User: What surface does this 86-residue minibinder cover on its target, a DUF2971 domain-containing protein from Bacteroidota?

Target: MEQFDEFESTLFRPPSDVNTTLWRYMDFTRFMALLNSGSLHLTRCDQFDDHFEGSVRQDDIRARLEEHRNEFTSKSTCTPGELPAILGRLWKKYQRQYVYINCWHISDCESAAMWRLYAKSDDTIAIQTTYTKLRQALPAGFHIGEVNYVDHQTYMNEVKEGFFNSMYKRKSFAHERELRICYIDMYEFQQDSKDPNAFFFSDPTRVFETVAVDLQALIESVRIAPEAPAWLVKLVRDSTIRFGYDFCVRQSSFSEYPFT

Starting binder: RRRRRYVNADVLYFTLTVFLLAVRFILEAFGPLNDDLRDELRDYGDDFRDDAIDDRDDDPDRQGDRFERFVEVKRALFELLERAFR

A model of the two together, with the target as the first chain:
Amino acid sequence: MEQFDEFESTLFRPPSDVNTTLWRYMDFTRFMALLNSGSLHLTRCDQFDDHFEGSVRQDDIRARLEEHRNEFTSKSTCTPGELPAILGRLWKKYQRQYVYINCWHISDCESAAMWRLYAKSDDTIAIQTTYTKLRQALPAGFHIGEVNYVDHQTYMNEVKEGFFNSMYKRKSFAHERELRICYIDMYEFQQDSKDPNAFFFSDPTRVFETVAVDLQALIESVRIAPEAPAWLVKLVRDSTIRFGYDFCVRQSSFSEYPFT
Amino acid sequence: RRRRRYVNADVLYFTLTVFLLAVRFILEAFGPLNDDLRDELRDYGDDFRDDAIDDRDDDPDRQGDRFERFVEVKRALFELLERAFR
Repeated sequence: MEQFDEFESTLFRPPSDVNTTLWRYMDFTRFMALLNSGSLHLTRCDQFDDHFEGSVRQDDIRARLEEHRNEFTSKSTCTPGELPAILGRLWKKYQRQYVYINCWHISDCESAAMWRLYAKSDDTIAIQTTYTKLRQALPAGFHIGEVNYVDHQTYMNEVKEGFFNSMYKRKSFAHERELRICYIDMYEFQQDSKDPNAFFFSDPTRVFETVAVDLQALIESVRIAPEAPAWLVKLVRDSTIRFGYDFCVRQSSFSEYPFT
Repeated sequence: RRRRRYVNADVLYFTLTVFLLAVRFILEAFGPLNDDLRDELRDYGDDFRDDAIDDRDDDPDRQGDRFERFVEVKRALFELLERAFR
């Protein structure tokens, strides 16, 4: 009986308020791709800028692996004290080649601060939904939960939750209030795991996944950057209609017009 | 009442398999991998894969057992590494 299910995922935790509002920012080009495909875009974890997660840059990891391989082509060994660090880096690196994420921000309302943080240009568009609608739009195999923000020592020293590193950030990033969709490409992983050489090489050409969703059911509103010109506002609105959608499309304003 | 541990079976299978492959890579890259260790690694991989593939049951008690098994297998793989590099 699932009516009073008391079991909770230790990894993919819903927000305490399942009706909480979610925001995703994108430029006009990505917005048009969204409308045209009817699909959310998930990026493979090894493609992200890893500065936020305290991870090693891709070039650094590859260079270190190549350097270690050159040092270990003979009968050299490593000490037991070195094993946890090497193993942890490999475990993280190889997971991130098969895990894809799509990110949202939890916020009760839009604000000038949020637009300044996320708007890289005056053609920035935000889509808005709720956790419940996002969860309902996703098929089986797509996990969703709040990012876990942990102190530095917990992040570095404890591995229980870190065995799936894509859901953790240091507490210094807690103001981001991220919520992530997470997808493991199990089919590709299973095929690659049959050939160890294929498994240990990332595919440079396959760096994203998509998931088809009912955009009309998912999106509650579309917001346009406060500094966008009037012609862009009209273009966005007209484009949603041309693709057959009926969204609430509004241009945001700075502090004079708080929107909840 | 104490909350039961619950971790998705596909996530457990995925992350443990990656861990096992990382262990195998270390043993191969540093040279102590032998036939006995290959057999032991294969046995761990086969046993866990069979559990993950055959068990689609979402029973919470079985999910807790899977997590405990994950912890035990991970510990055994750490001990295997320590033995190989002693």

Expert: A largely hydrophobic one. The binder's first helix lies along target Leu87, Leu90, Trp91 and Tyr94 and reaches a patch around Phe164, Ile184 and Met186, with its third helix alongside. All structures and binding effects here come from computation, not measurement. Each trial is compared with the reference, the best design so far.

User: Does R3Y+R5Q+F19L+F30L leave the target bound more firmly than the starting design does?

Expert: No, less firmly, by prediction. In the binder's opening loop, Tyr3 trades a salt bridge with target Glu8 for packing on Ser9, while Gln5 removes a positive charge near target Lys160. In the first helix, Leu19 keeps target Leu87 and Trp91, but Leu30 loses the ring's contacts with target Phe72, Thr77 and Cys78. The lost bridge and packing may outweigh the relieved repulsion.

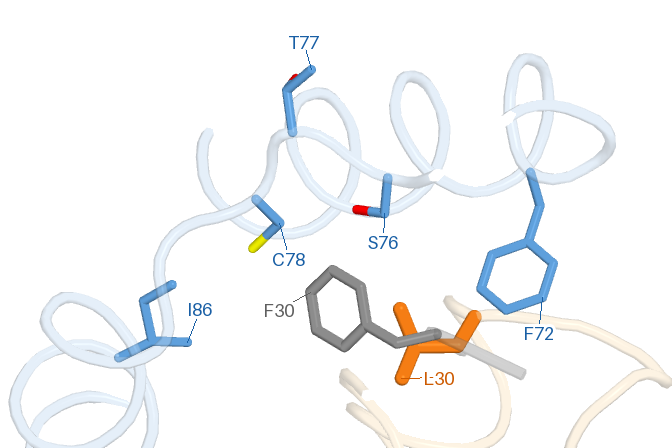
F30L near target Phe72, Thr77 and Cys78, with the old side chain gray, the new one orange and target residues blue. Here and below, any dashes link polar atoms that lie close in one sampled model; the discussion ignores those that don't recur across predictions.

User: Is V11W+V18I a stronger or a weaker binder than the reference?

Expert: A much weaker one in the prediction. Both positions are in the first helix. Trp11 keeps valine's target partners, Phe12, Phe164 and Ile184, while Ile18 stays against target Trp91, Tyr94 and Gln95 but loses Phe199. The binder shifts and its opening loop sheds contacts, so the added bulk may fit poorly at either site.

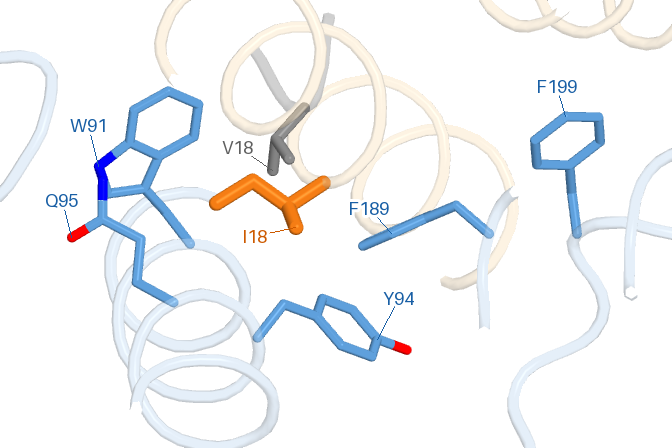
V18I among target Trp91, Tyr94, Gln95, Phe189 and Phe199.

User: Is Y13L+L21A+D58N+F70L worse at binding?

Expert: Yes, it is predicted to be far worse. In the first helix, Leu13 only grazes target Met186, where tyrosine packs, though Ala21 keeps target Phe199 and adds Phe200. Loop residue Asn58 newly brushes target Phe4. Leu70, in the third helix, keeps target Phe163 but loses Trp91. Replacing the rings with leucines plausibly thins the packing.

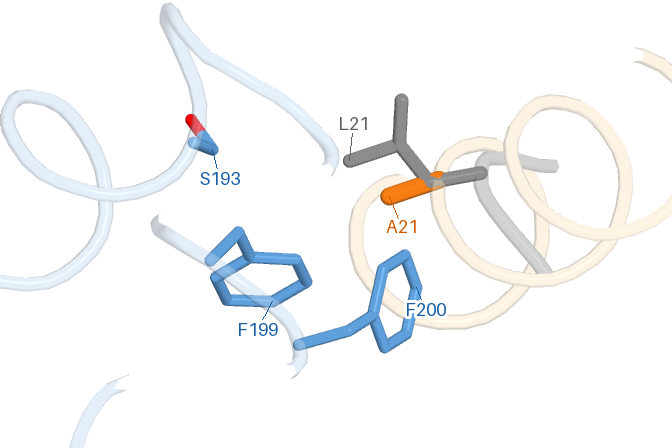
L21A beside target Ser193, Phe199 and Phe200.

User: Does T17M+E82L enhance binding?

Expert: Yes, it enhances predicted binding and becomes the reference. Met17, in the first helix, packs on target Phe189 as threonine does, and its longer, nonpolar chain may suit that ring better. Leu82, in the third helix, removes a charge at the edge of target Leu83 and also skims Pro80. Binder Phe25 gains target His68, and binder Ala29 and Phe30 gain Arg69. Neither change can be credited alone.

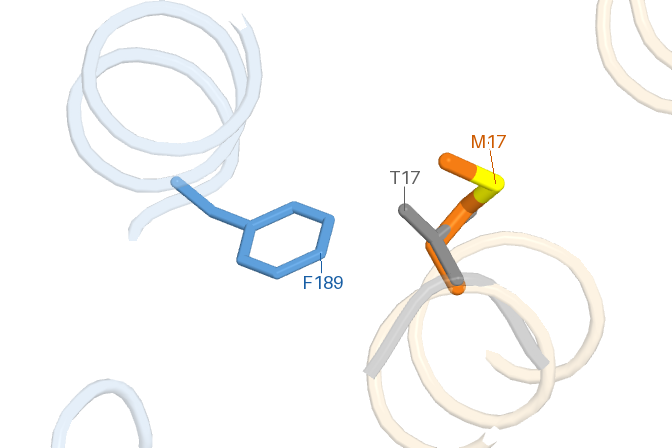
T17M beside target Phe189.

User: Is F14W+V18L a gain or a loss?

Expert: Seemingly a large loss of predicted binding. In the reference, binder Phe14 nestles among target Gln95, Tyr98, Val99, Phe164, Ile184, Met186 and Phe189. The variant's first helix shifts, leaving Trp14 against target Ser193 instead. Leu18 keeps target Trp91 but loses Tyr94, Gln95 and Phe189. Enlarging both neighbours together may keep the helix from settling.

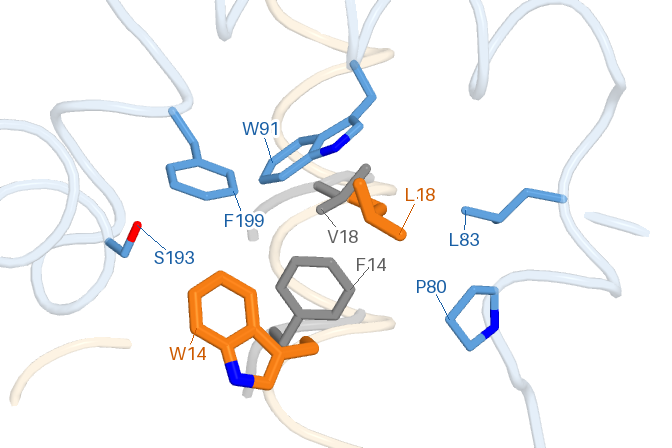
F14W+V18L with target Trp91, Ser193 and Phe199, the old binder laid onto the new pose.

User: Does L21V+F25E+E28P+F30M hold the target more firmly?

Expert: No, far less firmly in the model, which finds no reliable placement for it. In the reference, binder Leu21 lies on target Phe189 and Phe199, binder Phe25 on a patch including Leu65, Leu90 and Phe200, binder Glu28 on Leu65, and binder Phe30 around Arg69. Glutamate may suit that greasy patch poorly, and proline could disrupt the first helix, but there are no trustworthy new contacts to check.

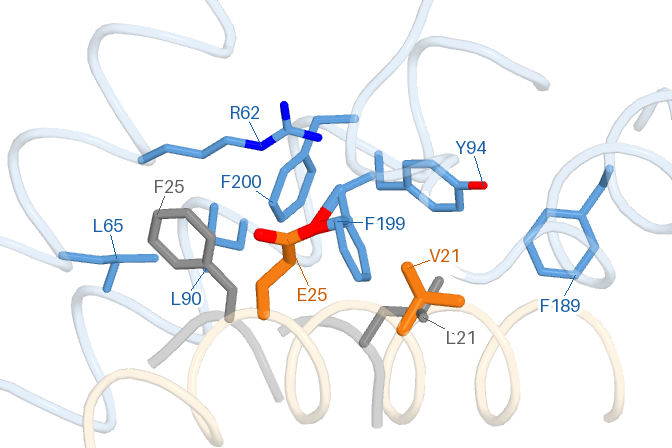
F25E and L21V with target Leu65, Leu90, Phe189, Phe199 and Phe200.

User: Which describes V11F+F14W+L21R+F25K, stronger or weaker?

Expert: Stronger, as computed, and it becomes the reference. The binder shifts, and Phe11 gives up target Phe12, keeps Phe164 and Ile184, and adds Phe7, Phe163 and Met186. Binder Trp14 holds the old phenylalanine's pocket except for target Phe189, so tryptophan can fit here, with valine retained at 18.

Binder Arg21 leaves target Phe189 and Phe199 to pack on Tyr94 and Phe201, hydrogen-bond to Gln97 and form a salt bridge with Asp203. Binder Lys25 keeps target Leu90 and swaps its other partners for Gln58 and Tyr94. These long side chains can lay their carbons on nonpolar surface while their charged tips reach water or polar partners. The gain belongs to the combination.

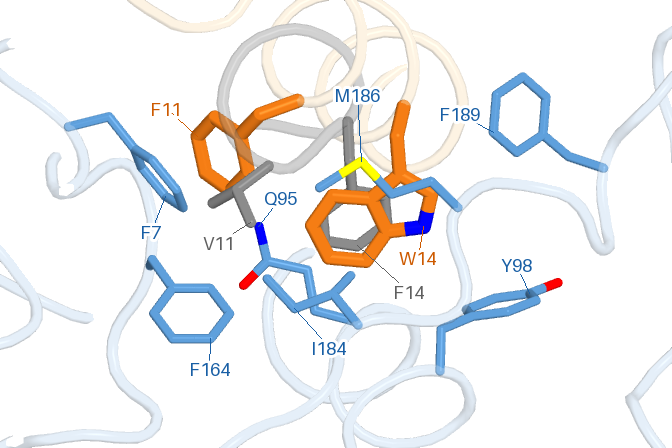
F14W and V11F among target Phe7, Gln95, Tyr98, Phe164, Ile184 and Met186.

User: Does M17Q+R21A+L33I+K74Y bind worse than this reference?

Expert: Yes, far worse by prediction, with no dependable bound arrangement. Binder Ala21 cannot make arginine's polar bonds, and Gln17 puts a polar group where methionine meets target Phe189. Tyr74 replaces a third-helix lysine that packs on target Trp91 and pairs with Glu161. Binder Leu33, in a loop, has no lasting contact to lose. Removing both salt bridges is a plausible cause.

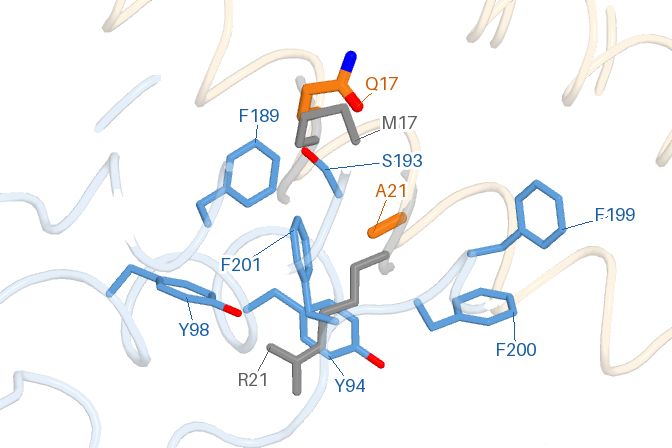
R21A and M17Q near target Tyr94, Tyr98, Phe189 and Phe201.

User: Does R3Y+M17F+I26R+K74P improve binding?

Expert: No, predicted binding drops sharply, and the binder's position is uncertain. Binder Arg3 has no stable contact in the reference, and Phe17 would offer target Phe189 a stiffer partner than methionine. Arg26 puts a charge where isoleucine sits among target Leu83, Ile86, Leu87 and Leu90. Pro74 removes the lysine that pairs with target Glu161 and may kink the third helix. Those last two changes seem the likeliest causes.

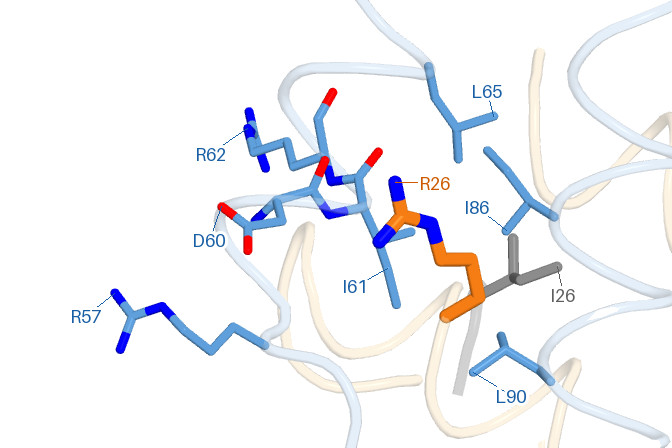
I26R near target Leu65, Ile86 and Leu90, the variant laid onto the earlier design's pose.

User: Would you call N8E+R21S a gain or a loss?

Expert: A large predicted loss. Binder Glu8 gives up asparagine's faint loop contacts with target Asp5 and Phe7. Binder Ser21 still touches target Tyr94 and hydrogen-bonds to the backbone of Phe201, but the bonds to Gln97 and Asp203 vanish. The binder shifts, and its Thr15 loses hydrogen bonds to target Trp91. This suggests that arginine's reach and charge matter, though the loop change may contribute.

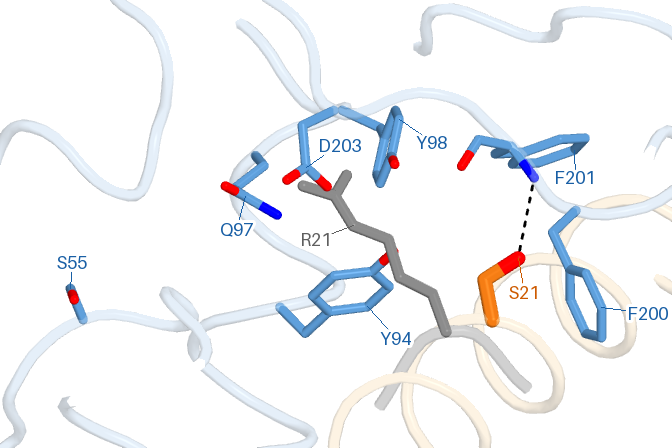
R21S near target Tyr94, Gln97, Phe201 and Asp203.

User: Is the target bound more firmly with T15R+A29D?

Expert: No, much less firmly in the model. Binder Thr15 hydrogen-bonds to target Trp91 and Gln95, whereas Arg15 only packs on Phe163. Binder Ala29 fits against target Ile61 and Arg62, whereas Asp29 merely grazes Tyr94. The first helix shifts, pulling binder Val18 off target Trp91 and Tyr94. Both sites probably have little room for a larger, charged residue.

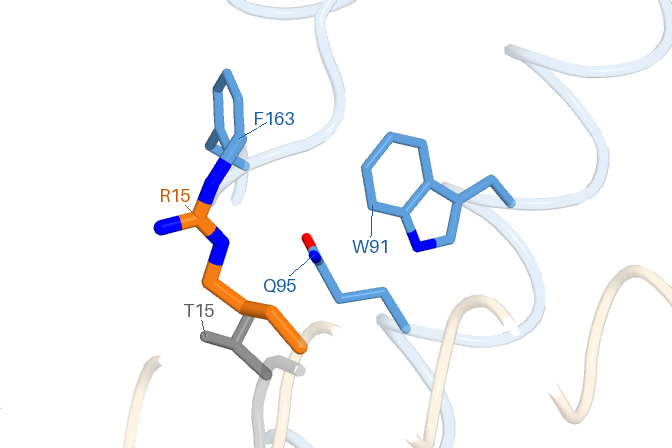
T15R beside target Trp91, Gln95 and Phe163.

User: Is V7K+L81F stronger or weaker?

Expert: It is predicted to be much weaker. Binder Lys7 loses valine's light loop contacts with target Asp5 and Phe7, while Phe81 keeps leucine's target partners, Leu83 and Leu87. The binder shifts: in its third helix, Lys74 comes off target Trp91 and Phe78 off Pro84. Crowding by the ring is possible, but the contacts hardly explain so large a drop.

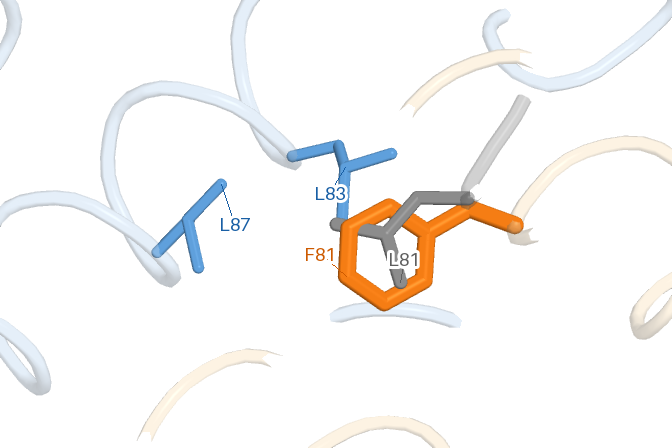
L81F against target Leu83 and Leu87.

User: Is R38K+L41F worse at binding?

Expert: Yes, worse in the prediction. Neither second-helix position touches the target consistently in the reference. Now Lys38 packs on target Asn197 and Phe41 on Phe200, while binder Leu81 loses target Leu87. The contacts leave the loss largely unexplained, and a broader footprint need not be a better one.

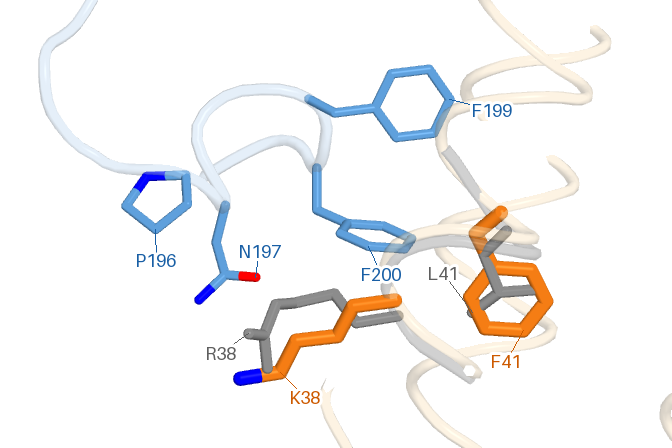
L41F and R38K near target Pro196, Asn197, Phe199 and Phe200.

User: Does Y13F+R24D+A29V+R38Q enhance binding?

Expert: No, it greatly reduces computed binding. Binder Phe13 keeps tyrosine's contact with target Phe189, position 24 stays clear of the target, and Gln38 only brushes target Asn197. Binder Val29 moves to target Leu65, losing alanine's packing on Ile61 and Arg62 and its backbone hydrogen bond to Arg62. Binder Lys25 and Ile26 lose target Leu90 and Ile86, respectively. As with aspartate, position 29 may lack room, though removing two arginines could also matter.

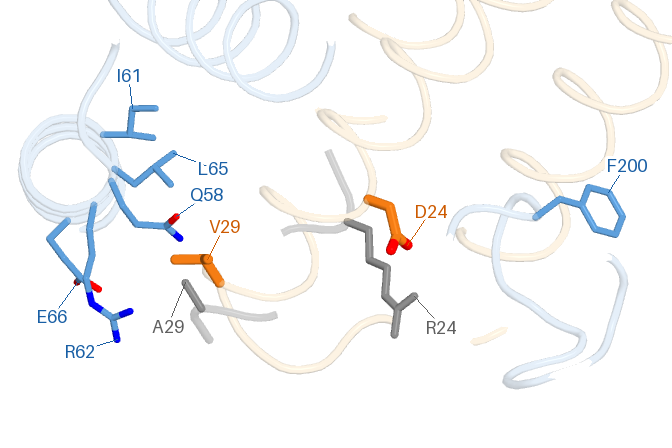
A29V and R24D near target Gln58, Ile61, Arg62 and Leu65.

User: Which design is best overall, and what does this target want?

Expert: The best predicted binder carries T17M+E82L and V11F+F14W+L21R+F25K, and its interface is modelled with confidence.

Final binder: RRRRRYVNADFLYWTLMVFLRAVRKILEAFGPLNDDLRDELRDYGDDFRDDAIDDRDDDPDRQGDRFERFVEVKRALFELLLRAFR

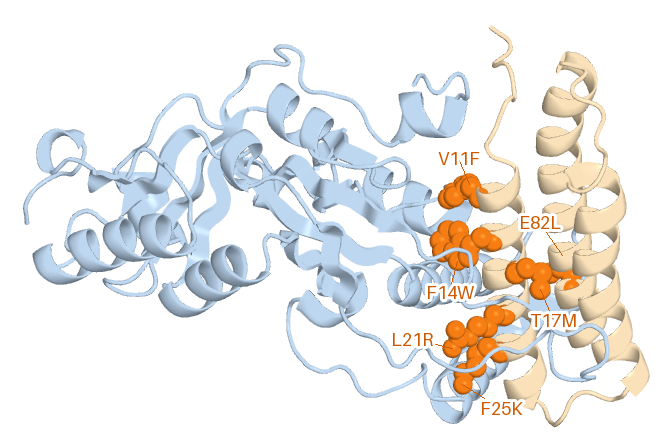
The whole final complex, with the target pale blue, the binder pale orange and side chains that differ from the start as orange spheres.

The predictions favor a first helix with aromatic residues at binder positions 11 and 14, against target Phe164, Ile184 and Met186, and methionine at 17 on target Phe189. They favor compact binder residues where the fit looks close: Thr15 bonding to target Trp91 and Gln95, Val18 beside it, and Ala29 against target Ile61 and Arg62. Long, positive side chains suit binder positions 21 and 25, with Arg21 reaching target Gln97 and Asp203. Binder Phe19, Ile26, Phe78 and Leu81 cover the hydrophobic stretch around target Leu87, while binder Lys74 pairs with target Glu161.

They disfavor shortening binder Arg21, enlarging positions 15, 18 or 29, putting a charge at 26, and placing proline within the binding helices. Every trial combines changes, so these single-position preferences remain inferences.